User: The target is Exosporium protein C from Bacillales, possibly a single domain of it: MATLVTGPIENNISGGSRPTQQVSIQIVNSDPTNTSTVLIQGYVLNRTRALYVLQSVSLNPGQVFSQMYFADLNGFEFVFTTSGTAANSTEVSVWGKSSSGQLVTAHRIVLHELTTTAT

The starting binder is an antibody Fv, numbered sequentially along each chain: VH: QVQLVQSGAEVRKPGASVTVSCKTSGYITVESNVVWVRQAPGQGLEWMGVIFLFPPGTYFAQKFKGRVTLTRDTSTSTVFMELSSLRSDDTAIYYCARPPSSDDDDYTGNALAFWGQGTLVTVSS VL: DIVMTQSPLSLPVTPGEAASISCRSSQSLLYRDGNNELDWYLQKPGQSPQLLIYLASNRFTGVPHRFSGSGSGTEFTLKISRVEAEDVGVYYCMQSLLTPTFGQGTKVEIK

Modelled complex:
């Protein structure tokens, strides 16, 4: 079981809009034979840390999961908890997207950032 | 004040479906969610699932996945829980509950500060 | 899923005495912000559950000061410094770090 966190992502209005309007979540199970499960938790950060996304996805060997979530928020955080036999072969990335669909470079989180591993 | 008002008691036969409503108050925000909890006679509390009111989304405990559907009607501020393929062990009191939103005076993290009165669902042949 | 284990399951008390209820989780409930995602509820006979303690140690609005919560990680305790007749009922812990789960409940009754 492993936990990847983005940590708090600041996304206040700049130049008339929030830089990130949606987040793109990418998950891949690279294990050749085993499955994994990822619990996805999204939080809005507005005085409190309030859950607004809760989803579980099971990934077969080699399977890819892709999902967009609403992120037009002053602050947000995503937490990914991987479990199952292929947990250590399951990678997650988070990509901020603008209203035009452009990547928001500052809001890119890859596997080796802010990871807390439970063993 | 925040109030959660549930529909009245229901009796169903095994194999049927039941729908319980929960009328909510207050605004819909990204923080608004409604949780469903049940309690069989003489038993403890069991978390069933959650519906997020804006943006919409649902998630269910594994035990109930495939049998529970959560929906909402924003025009009436009402959430609906439908349980299908009923069995006798689904006889329980069903509660809706929610945490406060950022617009409420109370902060409790994700703790369930507000509860409906409960709805008894009886499944008997 | 995170398993929550309460003890004792039944707790007869004499009015005016202290009471202590334990809750243990199968994994740490401590989040990186320093909060433990553990709450306590009381269900009085014939009533809906009511929130007592949130984030392990914070009393909800209107909860008497005789109730206190403590603990961190995997071990949590609810204490009632002087039990009153109105405190009878079943006490539940719940974690919300992952998919929420309740403990089995602790029935507190006056002896």
């Amino acid at each position: 079981m492993a936990t990847l966190v983005t940590g708090p992502i600041e996304n206040n209005i700049s130049g008339g809009s929030r830089p990130t309007q949606q987040v793109s979540i990418q998950i891949v199970n690279s294990d050749p034979t085993n499955t994994s499960t990822v619990l996805i938790q999204g939080y809005v950060l507005n005085r409190t840390r309030a859950l607004y996304v809760l989803q579980s996805v099971s990934l077969n060997p080699g399977q890819v999961f892709s999902q967009m979530y609403f992120a037009d928020l002053n602050g947000f955080e995503f937490v990914f908890t991987t479990s199952g036999t292929a947990a250590n072969s399951t990678e997650v990335s988070v990509w901020g997207k603008s209203s035009s669909g452009q990547l928001v470079t500052a809001h890119r989180i890859v596997l080796h950032e802010l990871t807390t591993t439970a063993t | 004040q925040v109030q959660l008002v549930q529909s009245g008691a229901e009796v169903r036969k095994p194999g049927a479906s039941v729908t319980v409503s929960c009328k909510t108050s207050g605004y819909i925000t990204v923080e608004s969610n409604v949780v469903w909890v049940r309690q069989a006679p003489g038993q403890g509390l069991e978390w069933m699932g959650v519906i997020f009111l804006f943006p919409p989304g649902t998630y269910f405990a594994q035990k109930f996945k495939g049998r529970v559907t959560l929906t909402r009607d924003t025009s009436t501020s009402t959430v609906f829980m439908e349980l299908s393929s009923l069995r006798s062990d689904d006889t329980a009191i069903y509660y809706c509950a929610r945490p406060p939103s950022s617009d409420d005076d109370d902060y409790t993290g994700n703790a369930l500060a507000f509860w409906g009165q409960g709805t008894l669902v009886t499944v008997s042949s | 899923d995170i398993v929550m284990t309460q003890s004792p399951l039944s707790l007869p008390v004499t009015p005016g005495e202290a009471a202590s209820i334990s809750c243990r989780s199968s994994q740490s409930l401590l989040y990186r912000d320093g909060n433990n995602e553990l709450d306590w509820y009381l269900q009085k006979p014939g009533q809906s559950p009511q929130l007592l303690i949130y984030l392990a140690s914070n009393r909800f609005t209107g909860v008497p000061h005789r109730f206190s919560g403590s603990g961190s990680g995997t071990e949590f305790t609810l204490k009632i410094s002087r039990v009153e007749a109105e405190d009878v009922g079943v006490y539940y812990c719940m974690q919300s770090l992952l998919t929420p789960t309740f403990g089995q409940g602790t029935k507190v009754e006056i002896k």

What is the site like?

Model: It is mostly strands. The heavy chain covers hydrophobic target residues including Val44, Leu51 through Leu54, and Phe70, while the light chain meets the charged Arg49 and Glu77. Both reach target Leu39. Binding is not measured here; every structure and outcome is a computational prediction.

User: What does heavy F52W do?

Model: Heavy Phe52 lies against target Leu51, Tyr52, Val53 and Leu54. Predicted affinity falls. The pose shifts, and tryptophan touches target Val44 and Tyr52, suggesting that the larger ring cannot lie along the strand as phenylalanine does.

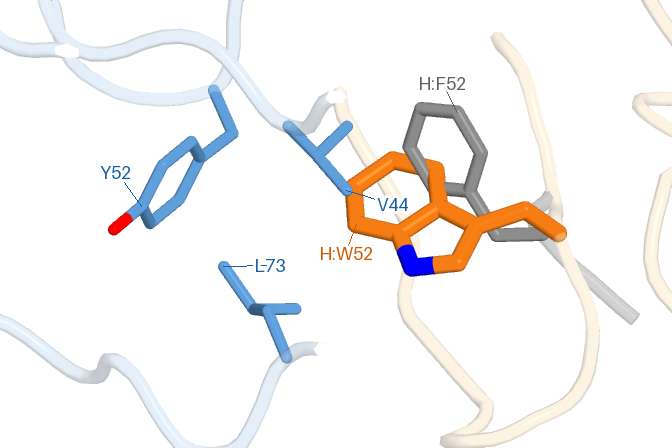
Heavy F52W near target Val44, Tyr52 and Leu73, with the old binder laid onto the new pose, the old side chain gray, the new orange and target residues blue. Only one of the repeated predictions is pictured each time, with dashes for its possible hydrogen bonds; a bond that most other predictions lack is treated as absent in the text.

User: And light Y31K?

Model: Light Tyr31 hydrogen-bonds to target Arg49 and Glu77, resting against both and Val79. The change is predicted to be severely damaging. The mutant cannot be placed reliably, perhaps because flexible lysine lacks the ring and hydroxyl that suit this patch.

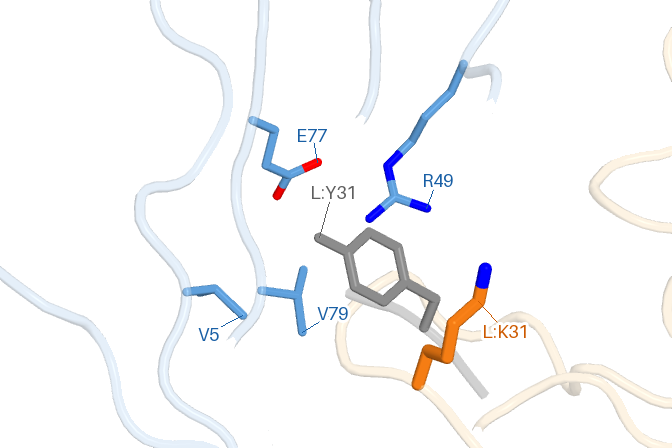
Light Y31K with target Val5, Arg49, Glu77 and Val79.

User: What about heavy Y59Q?

Model: Heavy Tyr59 spans target Leu39, Leu54, Gln55 and Ser56. Computed binding goes down sharply. No dependable pose emerges, but the broad aromatic surface is plausibly what is missed.

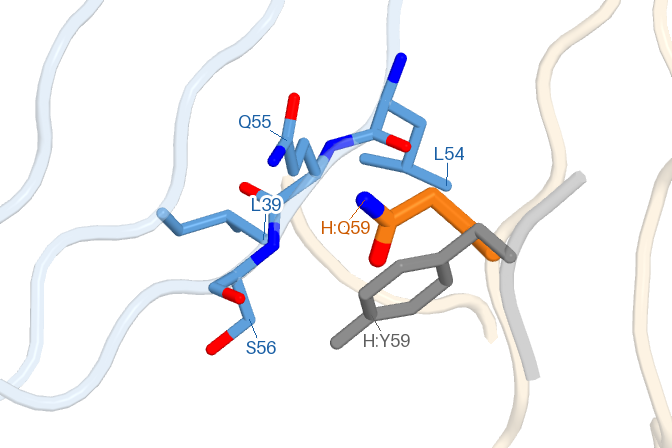
Heavy Y59Q laid onto the earlier pose, with target Leu39, Leu54, Gln55 and Ser56.

User: How does heavy D105E fare?

Model: Heavy Asp105, in CDR-H3, has no lasting target contact. The change is predicted to be advantageous and enters the parent sequence. Glutamate has no lasting contact either, and heavy Ser102 loses its hydrogen bond to target Asn46, so the contacts do not explain the gain.

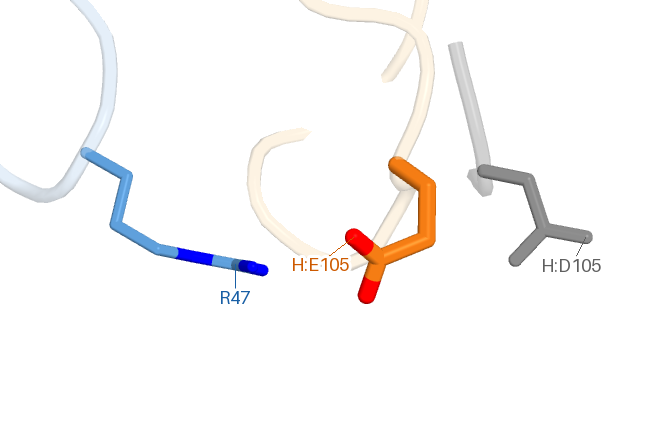
Heavy D105E with target Arg47.

User: What happens with light Y31N?

Model: This replaces the tyrosine lying against target Arg49, Glu77 and Val79. Predicted affinity falls. Asparagine, probably too short, holds no contact. Target Arg49 switches its salt bridge from light Glu37 to light Asp33, and heavy Asn110 loses its hydrogen bond to the target's Leu51 backbone.

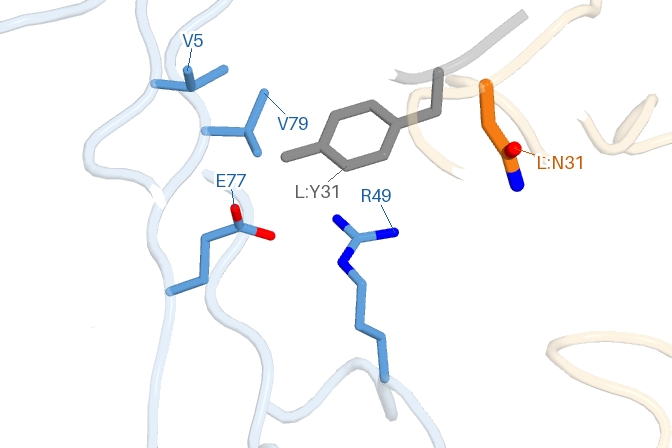
Light Y31N with target Val5, Arg49, Glu77 and Val79.

User: And heavy F52W, now with D105E present?

Model: Heavy Phe52 still covers target Leu51 through Leu54. The change is computed to be strongly unfavorable. Tryptophan hydrogen-bonds to the target's Leu51 backbone but touches only Leu51 and Tyr52. The new bond apparently cannot repay the lost hydrophobic fit.

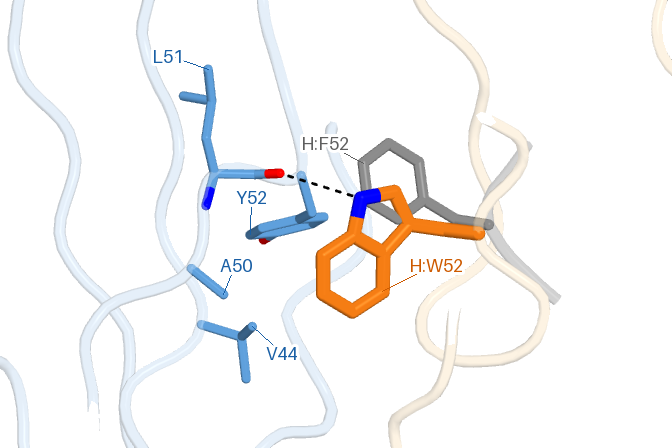
Heavy F52W with target Val44, Ala50, Leu51 and Tyr52, the old binder laid onto the new pose.

User: What does heavy Y59L do?

Model: The tyrosine covers target Leu39 and Leu54 through Ser56. Predicted affinity falls steeply. Leucine reaches only target Leu54, and heavy Asn110 loses its bond to target Leu51. Taken with glutamine, this suggests that neither polarity nor hydrophobicity replaces the ring's reach.

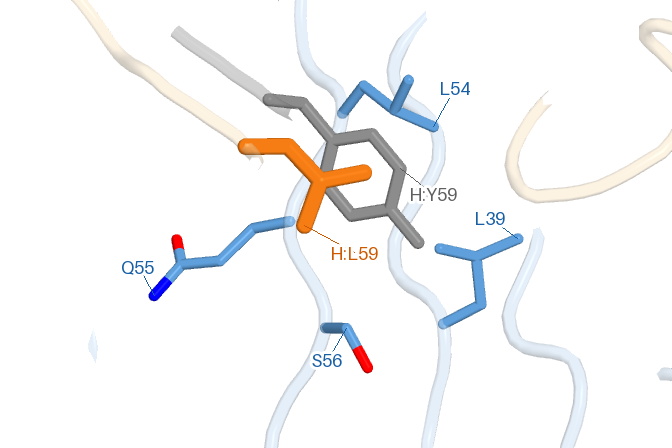
Heavy Y59L with target Leu39, Leu54, Gln55 and Ser56.

User: And heavy F52V?

Model: This removes the ring lying along target Leu51 through Leu54. Computed binding goes down greatly, and the mutant's pose is uncertain. Valine may be too small where tryptophan is too large.

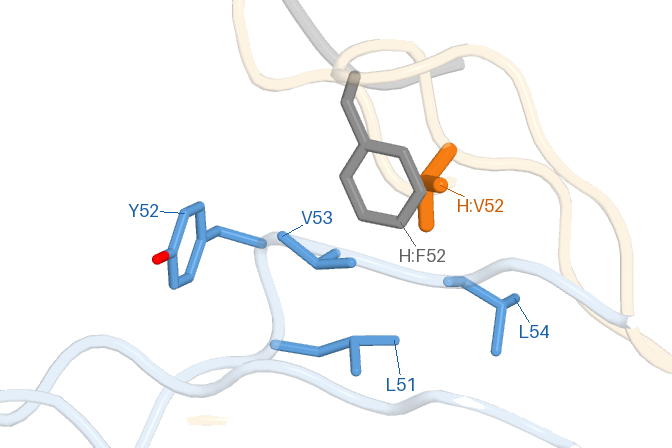
Heavy F52V with target Leu51, Tyr52, Val53 and Leu54.

User: What about heavy N110W with light Y31D?

Model: Heavy Asn110 hydrogen-bonds to the target backbone at Arg49 and Leu51, and light Tyr31 meets target Arg49, Glu77 and Val79. The pair is predicted to be highly damaging, with no trustworthy pose. Tryptophan might crowd the backbone and aspartate might repel Glu77, but their effects cannot be separated.

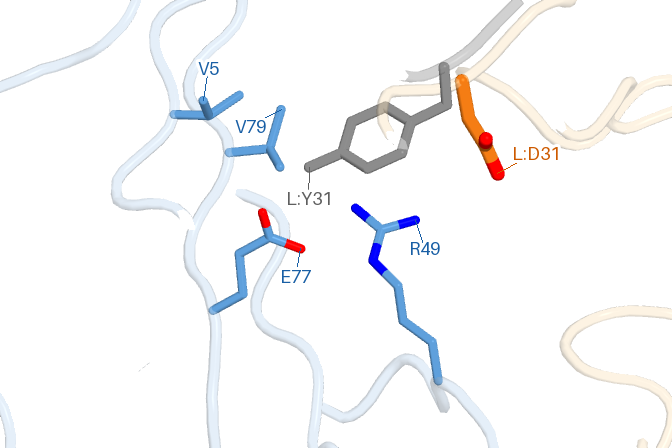
Light Y31D with target Val5, Arg49, Glu77 and Val79.

User: How do heavy P99T and P100A fare together?

Model: Neither proline, at the start of CDR-H3, holds a target contact. Predicted affinity rises, and both changes join the parent sequence. The new residues also stay off the target, while heavy Tyr107 moves from target Thr48 to Arg47 and heavy Val30 leaves target Phe70. Replacing rigid prolines may let the loop settle differently, though neither change can be credited alone.

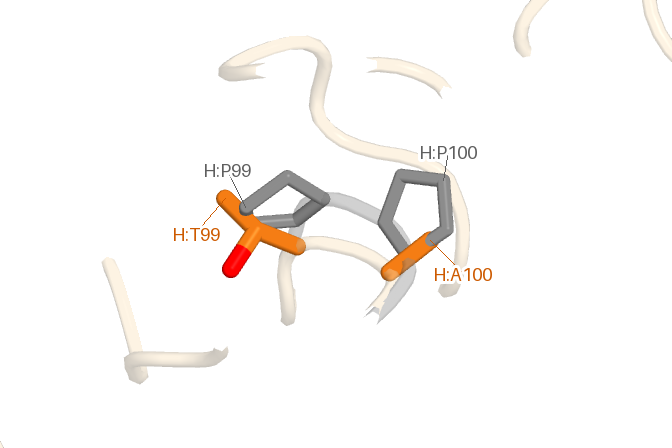
Heavy P99T and P100A, with no target residue close enough to draw.

User: And light Y31H with light R32H?

Model: Light Tyr31 touches target Arg49 and Val79 and hydrogen-bonds to Glu77; light Arg32 touches target Val5 and forms a salt bridge with Glu77. The mutant is computed to be very unfavorable. Light His31 keeps only Arg49, while light His32 keeps Val5 and hydrogen-bonds to Glu77. Reduced packing, the lost salt bridge or both could be responsible.

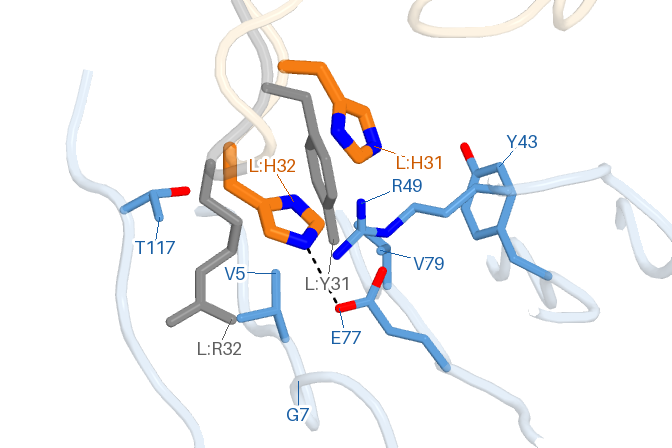
Light Y31H and R32H with target residues including Val5, Arg49, Glu77 and Val79.

User: What does heavy G57S do?

Model: Heavy Gly57, in CDR-H2, makes no consistent target contact. The change is predicted to be tolerated, with no clear gain, and is not kept. Serine grazes target Tyr52. Heavy Tyr107 gains target Thr48, while heavy Pro55 and Tyr59 lose target Tyr52 and Leu39 respectively, possibly an even trade.

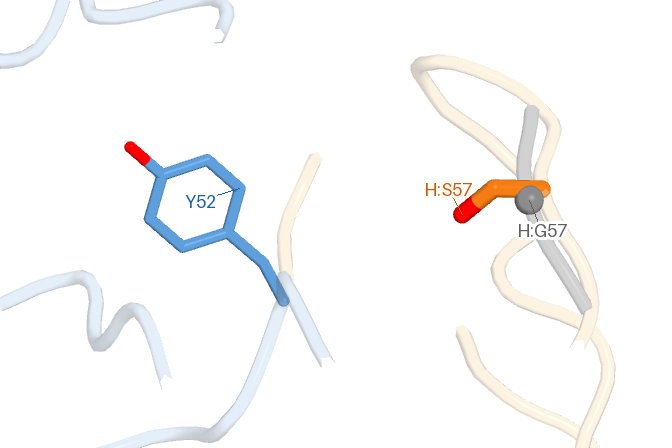
Heavy G57S with target Tyr52.

User: And heavy V30L?

Model: Heavy Val30, in CDR-H1, nestles against target Val44, Tyr52 and Leu73. Predicted affinity falls sharply. Leucine retains only Leu73, suggesting that this hydrophobic patch suits valine's compact shape.

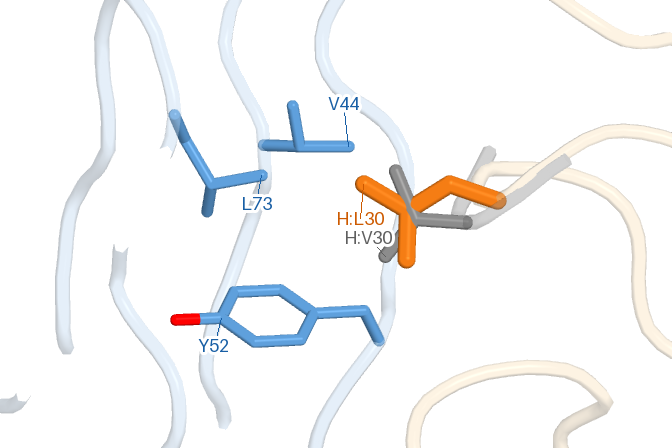
Heavy V30L with target Val44, Tyr52 and Leu73.

User: What about heavy D103Y?

Model: Heavy Asp103, in CDR-H3, has no regular partner on the target. Computed binding is essentially unchanged, and the parent sequence keeps aspartate. Tyrosine finds no partner either, which probably explains the indifference.

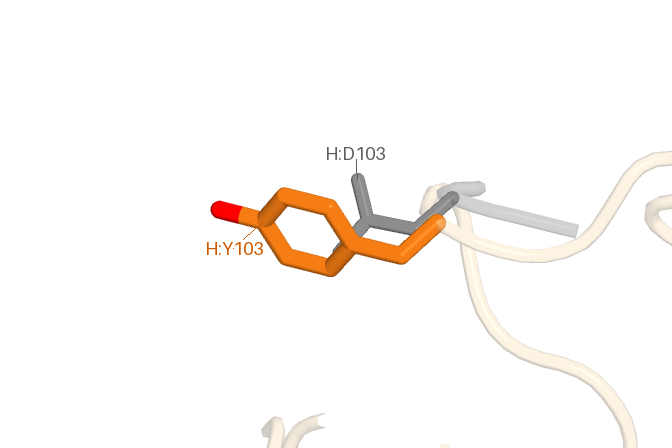
Heavy D103Y, with no target residue near enough to draw.

User: How does heavy N33G fare?

Model: Heavy Asn33 hydrogen-bonds to the target's Leu51 backbone. The change is predicted to be severely damaging. Glycine loses that bond, and heavy Val30 slips from target Val44 and Leu73 toward Phe70. Asparagine likely both grips the strand and positions CDR-H1.

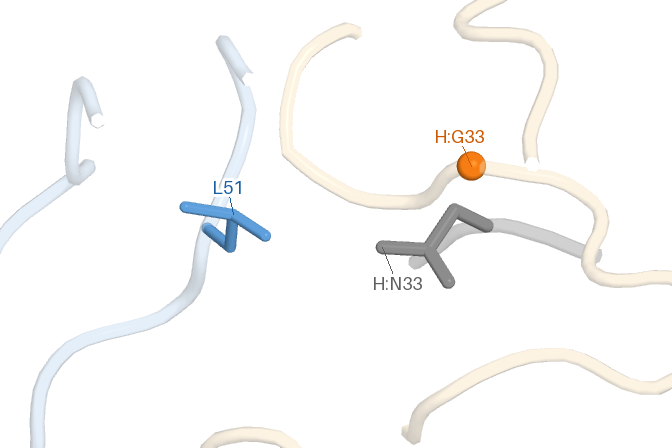
Heavy N33G with target Leu51.

User: And light T99V?

Model: Light Thr99, in CDR-L3, just brushes target Leu39. Computed binding goes up, and the change enters the parent sequence. Valine sits against Leu39, and heavy Tyr107 regains target Thr48. Swapping a hydroxyl for a methyl preserves shape and probably suits the nonpolar leucine better.

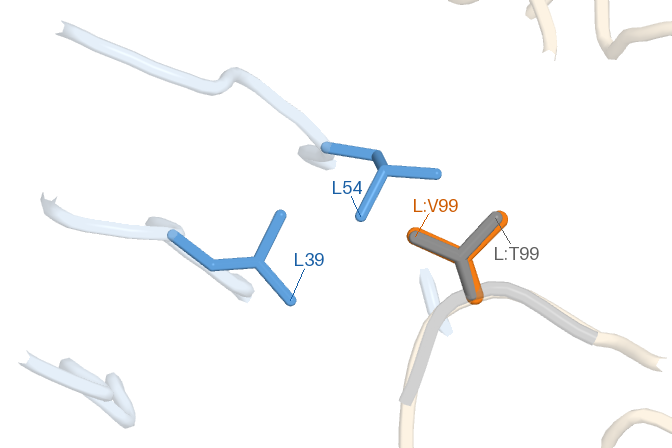
Light T99V with target Leu39 and Leu54.

User: What about heavy F54G with light S96T?

Model: Heavy Phe54 rests on target Phe70, and light Ser96 skims target Tyr43. The pair is predicted to be tolerated, about level with the parent sequence, and is not kept. Glycine loses Phe70, while threonine still skims Tyr43. Among other shifts, heavy Asn33 loses its backbone bond and heavy Tyr107 gains a hydrogen bond to target Thr48, so gains may offset losses.

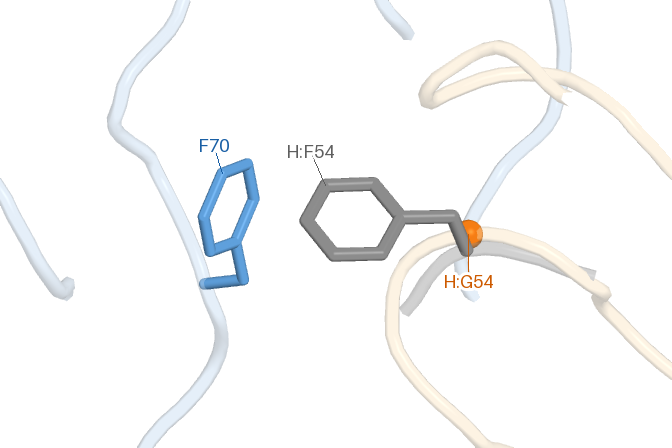
Heavy F54G with target Phe70.

User: Which design is best overall?

Model: The one with heavy P99T, P100A and D105E and light T99V, whose predicted binding is far better than the start's: VH: QVQLVQSGAEVRKPGASVTVSCKTSGYITVESNVVWVRQAPGQGLEWMGVIFLFPPGTYFAQKFKGRVTLTRDTSTSTVFMELSSLRSDDTAIYYCARTASSDDEDYTGNALAFWGQGTLVTVSS VL: DIVMTQSPLSLPVTPGEAASISCRSSQSLLYRDGNNELDWYLQKPGQSPQLLIYLASNRFTGVPHRFSGSGSGTEFTLKISRVEAEDVGVYYCMQSLLVPTFGQGTKVEIK

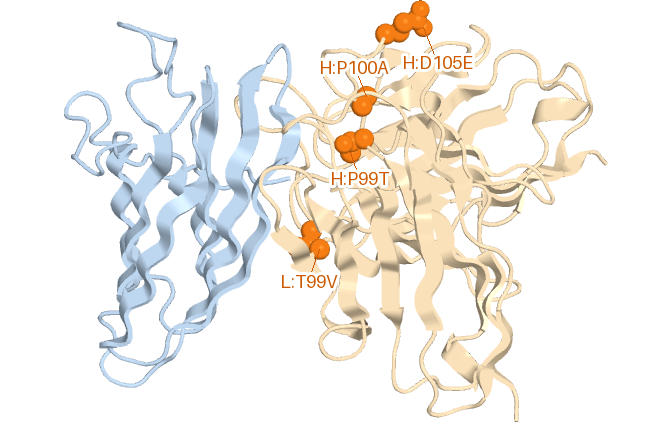
The final complex, with the target pale blue, the binder pale orange and side chains that differ from the start as orange spheres.

User: What does this target want from a binder?

Model: The predictions favor aromatics of particular shapes: heavy Phe52 along target Leu51 through Leu54, heavy Tyr59 across target Leu39 and Leu54 through Ser56, and light Tyr31 against target Arg49, Glu77 and Val79. They also favor compact valines at heavy 30 and light 99, against hydrophobic patches. In the best model, heavy Asn33 and Asn110 hydrogen-bond to the target backbone, while light Arg32 and Glu37 pair with target Glu77 and Arg49, though of these only Asn33 is changed alone.

Away from direct contact, the predictions favor heavy Glu105 and the heavy Thr99 and Ala100 pair in CDR-H3. They argue against resizing or removing the rings at heavy 52, heavy 59 and light 31, lengthening heavy Val30, or stripping heavy Asn33 of its side chain.